Engineer: The target is an ArsR family transcriptional regulator from Pseudomonadota: MAIPLPAEGQPAVIKTDETFESAAELFRVMSAPMRLKIINCLCDGEKNVSYLLTRVHTTQPNMSQHLNTLYQAGLVAKRREGVQIFYRIADQRIVAICEAVCHDIAAKAAS

The starting antibody Fv, numbered sequentially along each chain, is: VH: QVQLVQSGAEVKKPGASVKVSCKAFGYDFTKQNMHWVRQAPGQGLEWVGWITPKNGETNYAQKFQGRVTMTRDTSISTAYMELSRLRSDDTAVYYCARESPDNETMEIWGQGTMVTVSS VL: DIQMTQSPSSVSASVGDRVTIACRASESDGGDVNWYQQRPGKAPQLLIYATKRLQSGVPSRFSGSGSGTDFTLTINSLQPEDFATYYCQQDDILTDTFGGGTKLEIK

Structure prediction before any mutation:
Amino acid sequence: MAIPLPAEGQPAVIKTDETFESAAELFRVMSAPMRLKIINCLCDGEKNVSYLLTRVHTTQPNMSQHLNTLYQAGLVAKRREGVQIFYRIADQRIVAICEAVCHDIAAKAAS
Amino acid sequence: QVQLVQSGAEVKKPGASVKVSCKAFGYDFTKQNMHWVRQAPGQGLEWVGWITPKNGETNYAQKFQGRVTMTRDTSISTAYMELSRLRSDDTAVYYCARESPDNETMEIWGQGTMVTVSS
Amino acid sequence: DIQMTQSPSSVSASVGDRVTIACRASESDGGDVNWYQQRPGKAPQLLIYATKRLQSGVPSRFSGSGSGTDFTLTINSLQPEDFATYYCQQDDILTDTFGGGTKLEIK
């Protein structure tokens, strides 16, 4: 499939089928309410699993599964400190996406 | 630049102890776990354990429990591994490796320290 | 400690071949596997983390996959620099055991 070139005067960014497949996967990973809550908790800095469990009401195995899904997708990073694992946002695009969508939805619901 | 510089080669007799040092450069030594990994000649990698430099907490592979002690001196950004009651099958290159801040992998490796145990 | 079993222990292949290396964990903890490459006389280098993500600077001919207890590293279109020993490592909270290694030799 031929992808149109950008308008004159802008850097050429060629979008391929692989580009769209990667974008679709990003949205698929973000499409779970639990993972959106986790992303929201991480927006202002790294958190350990214990903290996340106090803010996102779920079981530890379920939390770990969602964190691993985010981690395998490259959306969060993790580091070990002693026996604790701290997670943080690794892809700032998901913060921008969440702000663009979730803020508006919340604002409309409050009105 | 981030790098790890280890102490020089050691030759020891069975029953002795060896202490290998690993000095860190170019990053905050207290922020990342430090691993020790050994490799006997012609053999695979064997994880020995890790230390958390901030508080000195350690985790050792079961095989080394009771023989290995990992310590650090944060004032000189240096980690240490001491292996006691040496025997000939402890002959190996001993590496230190810094854990990645992003993914818990061993991202930065020292040059290795050859420890030879022979009578 | 979780044991990691790699197979095969060695493989002979030619430049341009496709090679798959397997790694099996003795039990599943829902974690990931990391892959390291070691050239003779050198310290190991990280190749793949989080089961499938390439470390920066690693060519796209390398790929990782797997889940549970079964994981694979695939090298498409082998290059001369790919002849090395490959190790898997379980990404566990407390311990980080390596597989026994797979030596990739030129045929």
């Amino acid at each position: 499939m031929a992808i149109p070139l950008p308008a004159e005067g802008q850097p050429a960014v060629i979008k391929t089928d692989e580009t769209f497949e990667s974008a679709a996967e990003l949205f698929r990973v973000m499409s779970a309410p639990m993972r959106l809550k986790i992303i929201n908790c991480l927006c202002d800095g790294e958190k350990n699993v214990s903290y996340l469990l106090t803010r996102v009401h779920t079981t530890q195995p379920n939390m770990s599964q969602h964190l691993n899904t985010l981690y395998q997708a490259g959306l969060v990073a993790k580091r070990r400190e002693g026996v604790q694992i701290f997670y943080r946002i690794a892809d700032q695009r998901i913060v921008a996406i969440c702000e663009a969508v979730c803020h508006d939805i919340a604002a409309k619901a409050a009105s | 630049q981030v790098q790890l510089v280890q102490s020089g080669a050691e030759v020891k007799k069975p029953g002795a102890s060896v202490k290998v040092s690993c000095k860190a450069f170019g990053y905050d030594f207290t922020k990342q776990n430090m691993h020790w990994v050994r490799q006997a000649p012609g053999q695979g990698l064997e994880w020995v354990g890790w230390i958390t430099p901030k508080n000195g907490e350690t985790n050792y592979a079961q095989k080394f429990q009771g023989r290995v002690t990992m310590t650090r001196d944060t004032s000189i950004s240096t980690a240490y591994m001491e292996l006691s009651r040496l025997r000939s099958d402890d002959t190996a290159v001993y590496y230190c490796a810094r854990e990645s801040p992003d993914n818990e992998t061993m991202e930065i490796w020292g040059q290795g320290t050859m420890v030879t145990v022979s009578s | 400690d979780i044991q990691m079993t790699q197979s095969p222990s060695s493989v002979s292949a030619s430049v341009g071949d496709r090679v798959t290396i397997a790694c099996r964990a003795s039990e599943s903890d829902g974690g990931d596997v990391n892959w390291y490459q070691q050239r003779p006389g050198k310290a190991p280098q990280l190749l793949i983390y989080a089961t499938k993500r390439l470390q920066s600077g690693v060519p796209s001919r390398f790929s990782g996959s797997g889940s549970g207890t079964d994981f694979t590293l695939t090298i498409n279109s082998l290059q001369p620099e790919d002849f090395a020993t490959y190790y898997c490592q379980q990404d566990d909270i407390l311990t980080d055991t390596f597989g026994g290694g797979t030596k990739l030799e030129i045929k």

Analyst: All structures and binding outcomes here are computational estimates, not measurements.

Engineer: Does VH H35N with VH E99R weaken or strengthen the predicted association?

Analyst: It weakens it. VH Glu99 forms a salt bridge with target Arg80, whereas arginine puts a like charge there. VH Asn35 also loses histidine's marginal contact with Arg80. Repulsion is a likely cause, though neither substitution is isolated.

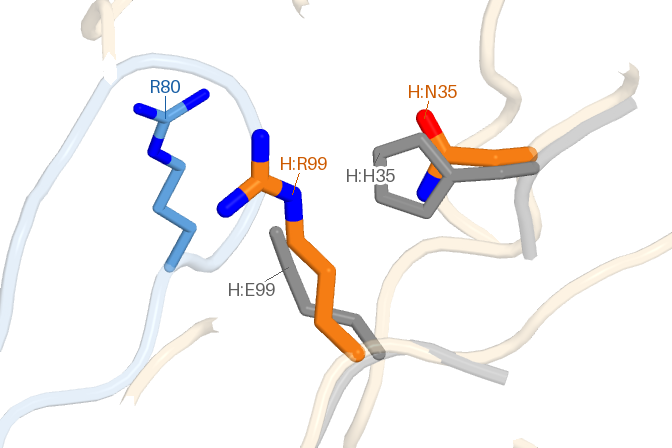
VH H35N and E99R near target Arg80, with old side chains gray, new ones orange and target residues blue. Only one of the repeated predictions is pictured each time, with dashes for its possible hydrogen bonds; the description keeps to bonds found in a majority of the models.

Engineer: Is the design with VH D102Y and VL I93P predicted to be the better binder?

Analyst: No, comparable. VH Tyr102 keeps the backbone hydrogen bond with target Lys78 but trades a salt bridge to Arg88 for packing against Ala77. VL Pro93 contacts target Ile85 and Arg80 instead of Val83. These exchanges may cancel out.

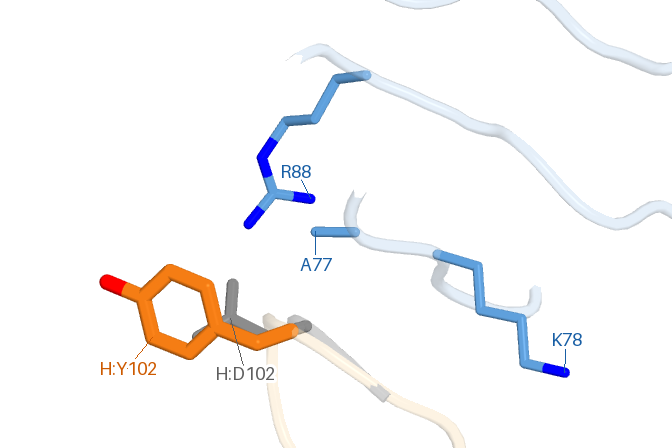
VH D102Y with target Ala77, Lys78 and Arg88.

Engineer: Any predicted binding penalty from VL D91E?

Analyst: None, and no bonus either. The longer acid turns a glancing contact with target Lys78 into a salt bridge, but VH Glu104 loses its bridges to target Lys78 and Arg80, perhaps offsetting the gain.

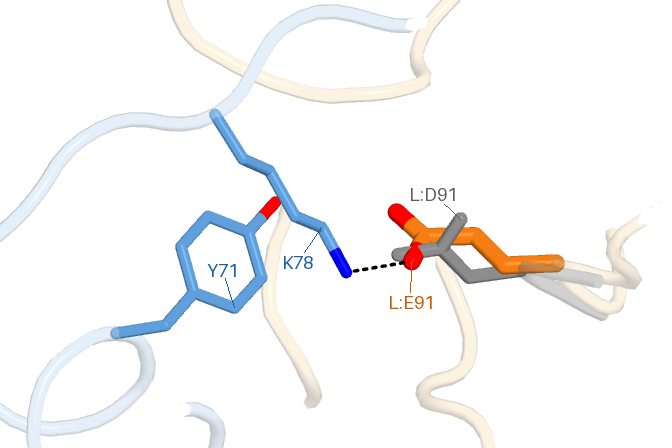
VL D91E with target Tyr71 and Lys78.

Engineer: Does VL R53H leave predicted binding intact?

Analyst: No, it impairs it severely. VL Arg53 lies against target Gln72, Ala73 and Gly74 and hydrogen-bonds to the Ala73 backbone. Histidine may lack the reach, but this design cannot be placed reliably, so its contacts are unknown.

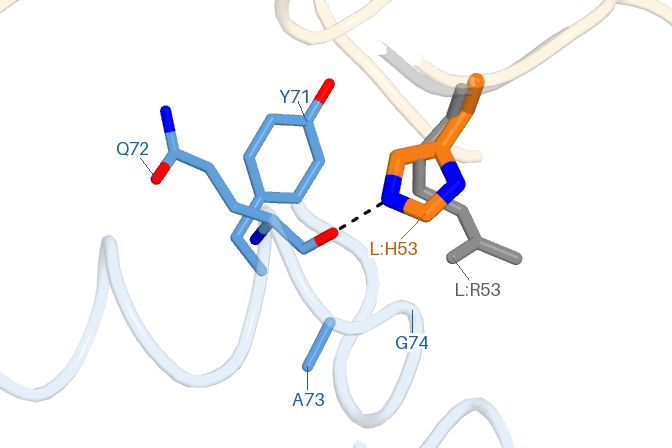
VL R53H with target Tyr71, Gln72, Ala73 and Gly74.

Engineer: Does VL Y49F make the modelled binding better?

Analyst: No, it stays about the same. Either ring at this framework position only grazes target Tyr71, so the hydroxyl seems dispensable. The starting sequence remains the working design.

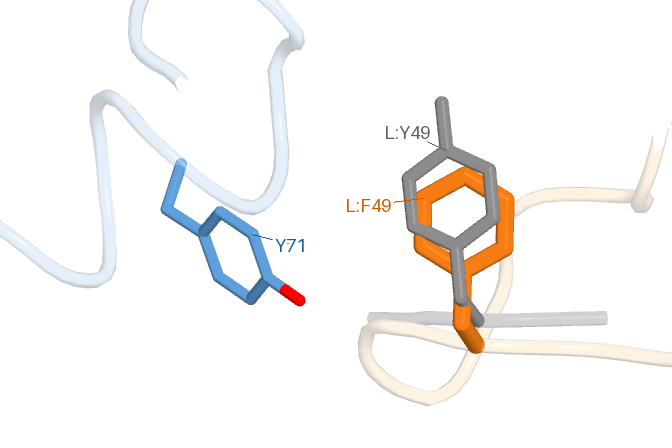
VL Y49F with target Tyr71.

Engineer: Does VH N33T weaken or strengthen the computed association?

Analyst: It strengthens it, and this becomes the working design. Asparagine brushes target Arg80 and Gly82, while threonine brushes only Arg80. The contacts do not explain the gain.

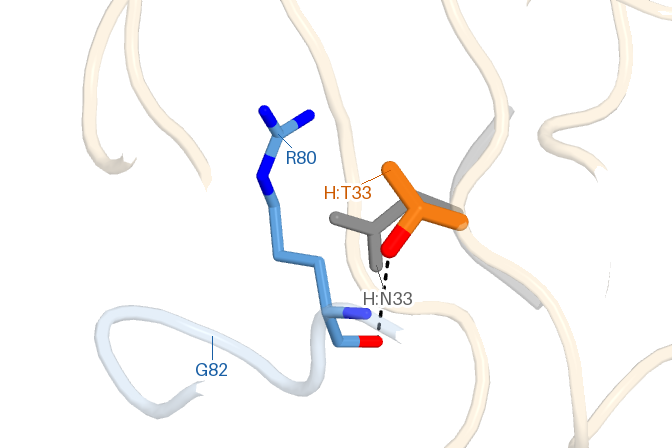
VH N33T with target Arg80 and Gly82.

Engineer: Is the VL G31S design predicted to bind better?

Analyst: No, it is comparable to the working design and is not kept. Neither glycine nor serine makes lasting contact with the target.

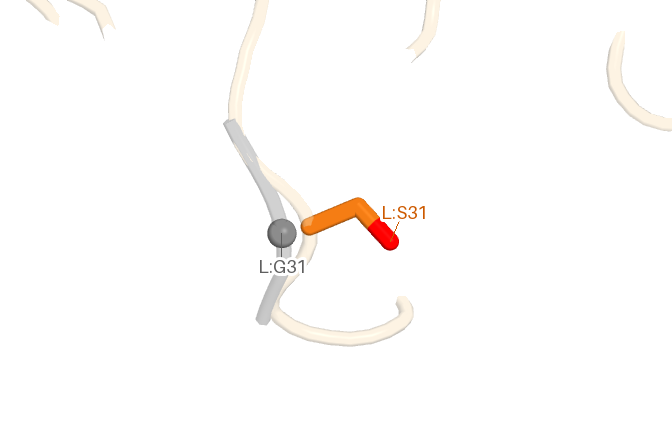
VL G31S, with no target residue close enough to draw.

Engineer: Any expected binding penalty from VL D96N?

Analyst: None, but no bonus, so the aspartate stays. Its salt bridge to target Arg80 becomes a hydrogen bond with asparagine, suggesting that a neutral polar partner suffices here.

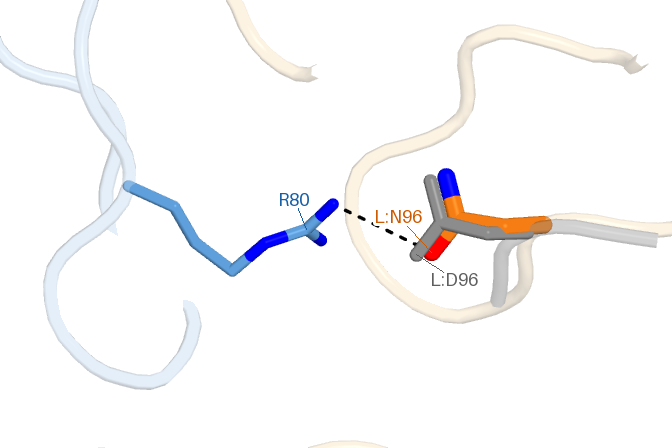
VL D96N with target Arg80.

Engineer: Does VH H35R leave modelled binding intact?

Analyst: No, it impairs it. In the working design, VH His35 hydrogen-bonds to target Arg80. Arginine brings positive charge there instead, and VH Glu104 and VL Asp96 lose their salt bridges to that residue. Repulsion or crowding probably disturbs the network.

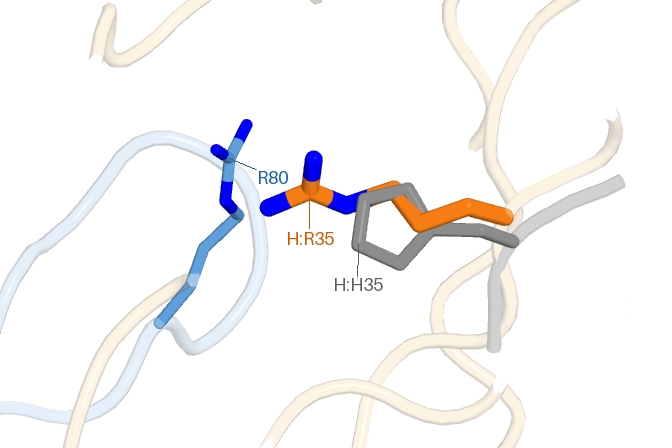
VH H35R with target Arg80.

Engineer: Do VH T52D and VH P101K together improve predicted binding?

Analyst: No, it stays about level, and neither is kept. VH Asp52 preserves threonine's hydrogen bond to the target Gly82 backbone. VH Lys101, like proline, bonds to target Arg88 through its own backbone, which may explain the tolerance.

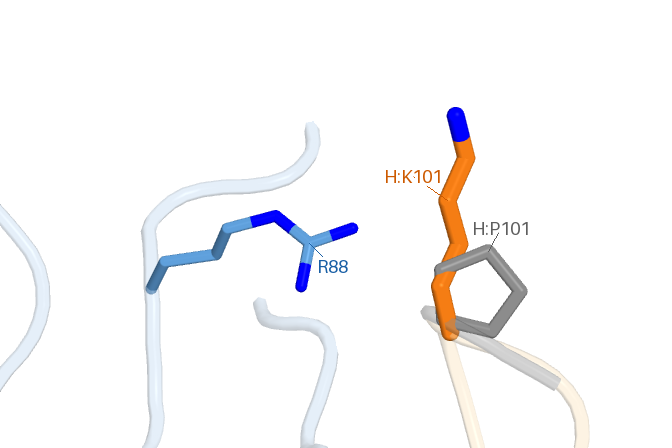
VH P101K with target Arg88.

Engineer: Does VH E104L with VL D91E weaken or strengthen the predicted association?

Analyst: It strengthens it, and both join the working design. VH Leu104 gives up salt bridges to target Lys78 and Arg80 but nestles against Lys78, Arg79, Arg80 and Ile85. VL Glu91 keeps the bridge to target Lys78 that aspartate makes in this background and adds a hydrogen bond to Tyr71.

Lysine and arginine have long hydrocarbon stems, so leucine plausibly covers those while glutamate pairs with a charged tip. VL D91E alone is neutral in the starting background, which hints that leucine matters, but the gain belongs to the pair.

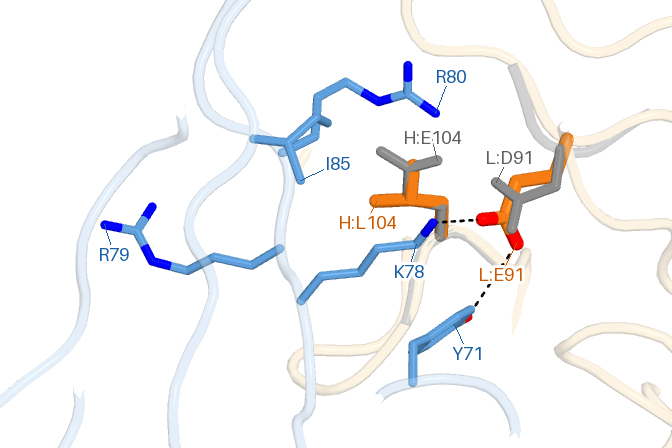
VH E104L and VL D91E with target Tyr71, Lys78, Arg79, Arg80 and Ile85.

Engineer: Is the design with VL E91R and VL I93L predicted to be the better binder?

Analyst: No, far worse. VL Arg91 loses the bonds to target Tyr71 and Lys78 and sets a like charge near Arg80. VL Leu93 keeps its backbone bond to target Arg80 but loses isoleucine's packing against Val83 and Ile85. Either substitution could contribute.

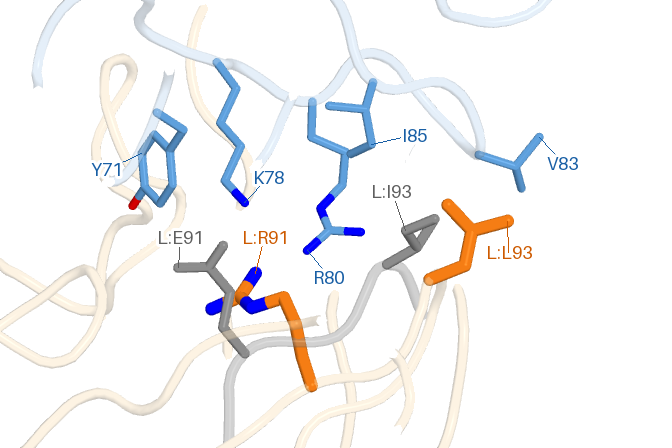
VL E91R and I93L with target Tyr71, Lys78, Arg80, Val83 and Ile85.

Engineer: Any computed binding penalty from VL D32E?

Analyst: Yes, a penalty. VL Asp32 rests against target Tyr71 and hydrogen-bonds to Gln72. Glutamate retains these and also reaches target Asn68, so the contacts do not account for the loss.

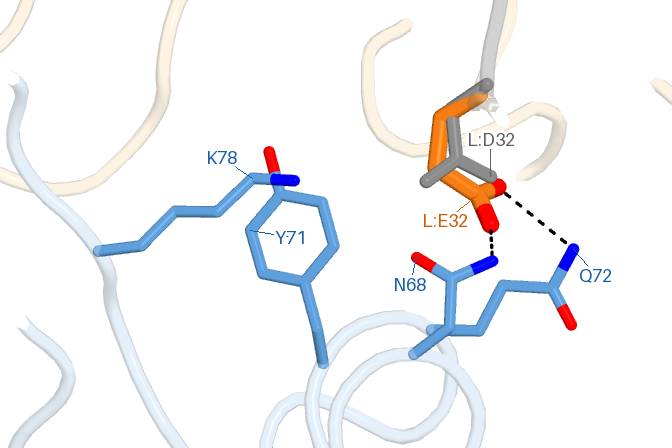
VL D32E with target Asn68, Tyr71, Gln72 and Lys78.

Engineer: Do VH L104R and VL L94Y leave predicted binding intact?

Analyst: No, they impair it. VH Arg104 retains much of leucine's packing but brings positive charge close to target Lys78 and Arg80. VL Tyr94 touches target Val83, as leucine does. Repulsion is the likelier explanation, although the pair does not prove it.

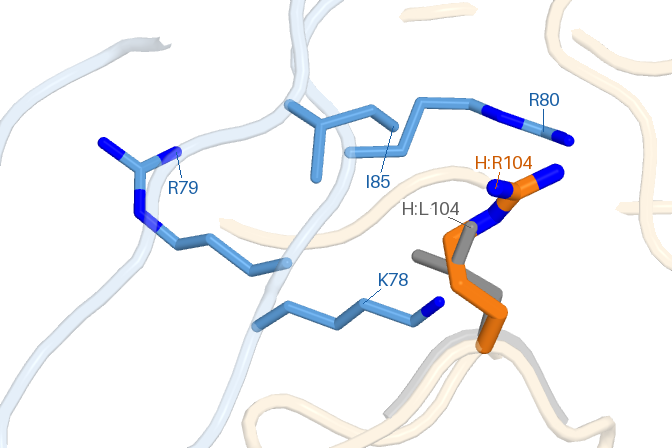
VH L104R with target Lys78, Arg79, Arg80 and Ile85.

Engineer: Do VH T33D and VL D92Y make the modelled binding better?

Analyst: No, it gets worse. VH Thr33 by now sits against target Arg80, and the VL Asp92 backbone hydrogen-bonds to it. Both replacements only skim that arginine, and VL Ile93 loses its backbone bond to it. A looser enclosure may be responsible.

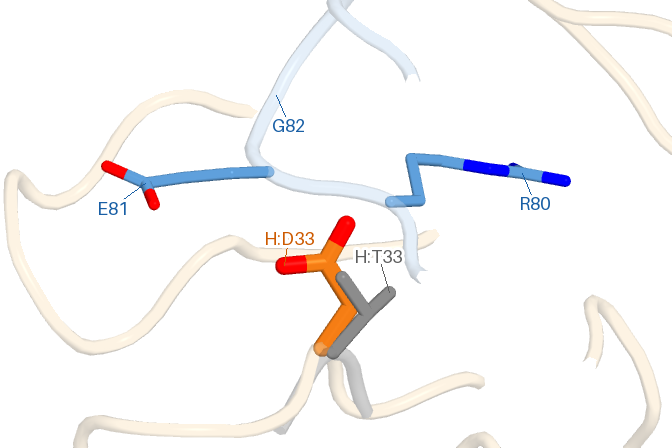
VH T33D with target Arg80, Glu81 and Gly82.

Engineer: Does VH L104D weaken or strengthen the predicted association?

Analyst: It weakens it. Aspartate gains a salt bridge to target Lys78 but gives up leucine's contacts with Arg79, Arg80 and Ile85. Filling this space appears to matter more than matching its charge.

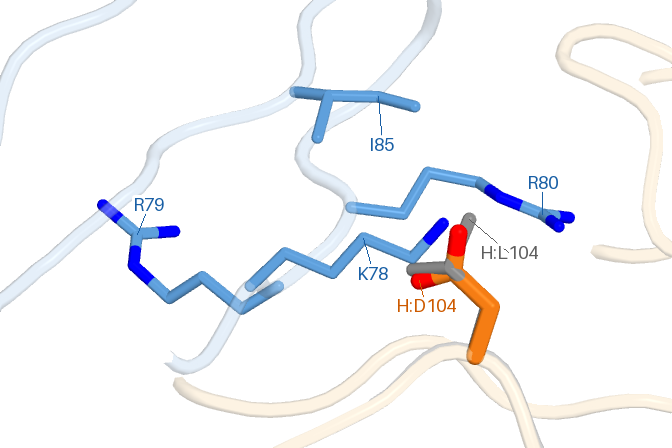
VH L104D with target Lys78, Arg79, Arg80 and Ile85.

Engineer: Which design is best overall?

Analyst: The one carrying VH N33T, VH E104L and VL D91E, predicted to bind far better than the start, with a confidently modelled interface: VH: QVQLVQSGAEVKKPGASVKVSCKAFGYDFTKQTMHWVRQAPGQGLEWVGWITPKNGETNYAQKFQGRVTMTRDTSISTAYMELSRLRSDDTAVYYCARESPDNLTMEIWGQGTMVTVSS VL: DIQMTQSPSSVSASVGDRVTIACRASESDGGDVNWYQQRPGKAPQLLIYATKRLQSGVPSRFSGSGSGTDFTLTINSLQPEDFATYYCQQEDILTDTFGGGTKLEIK

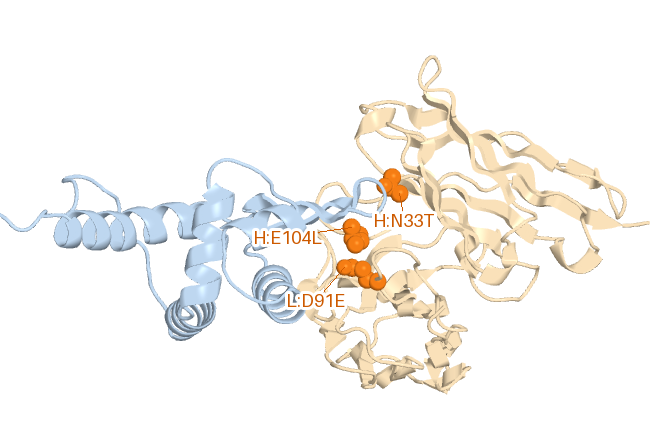
The final complex, with the target pale blue, the binder pale orange and side chains that differ from the start as orange spheres.

Engineer: What does this target want from a binder?

Analyst: The predictions favor surrounding target Lys78 and Arg80 with both acids and nonpolar packing: glutamate at VL 91 and VH 99, leucine at VH 104, threonine at VH 33, and aspartate or asparagine at VL 96. VH Asp102 and Asn103 supply backbone bonds to target Lys78, while VL Ile93 and Leu94 cover target Val83. Around target Gln72, the predictions prefer the short VL Asp32 to glutamate and the long VL Arg53 to histidine.

They disfavor added positive charge near target Lys78 and Arg80: every design with arginine at VH 35, VH 99, VH 104 or VL 91 fares worse, though only VH H35R is isolated. They also argue against trading the packing of VH Leu104 for another salt bridge.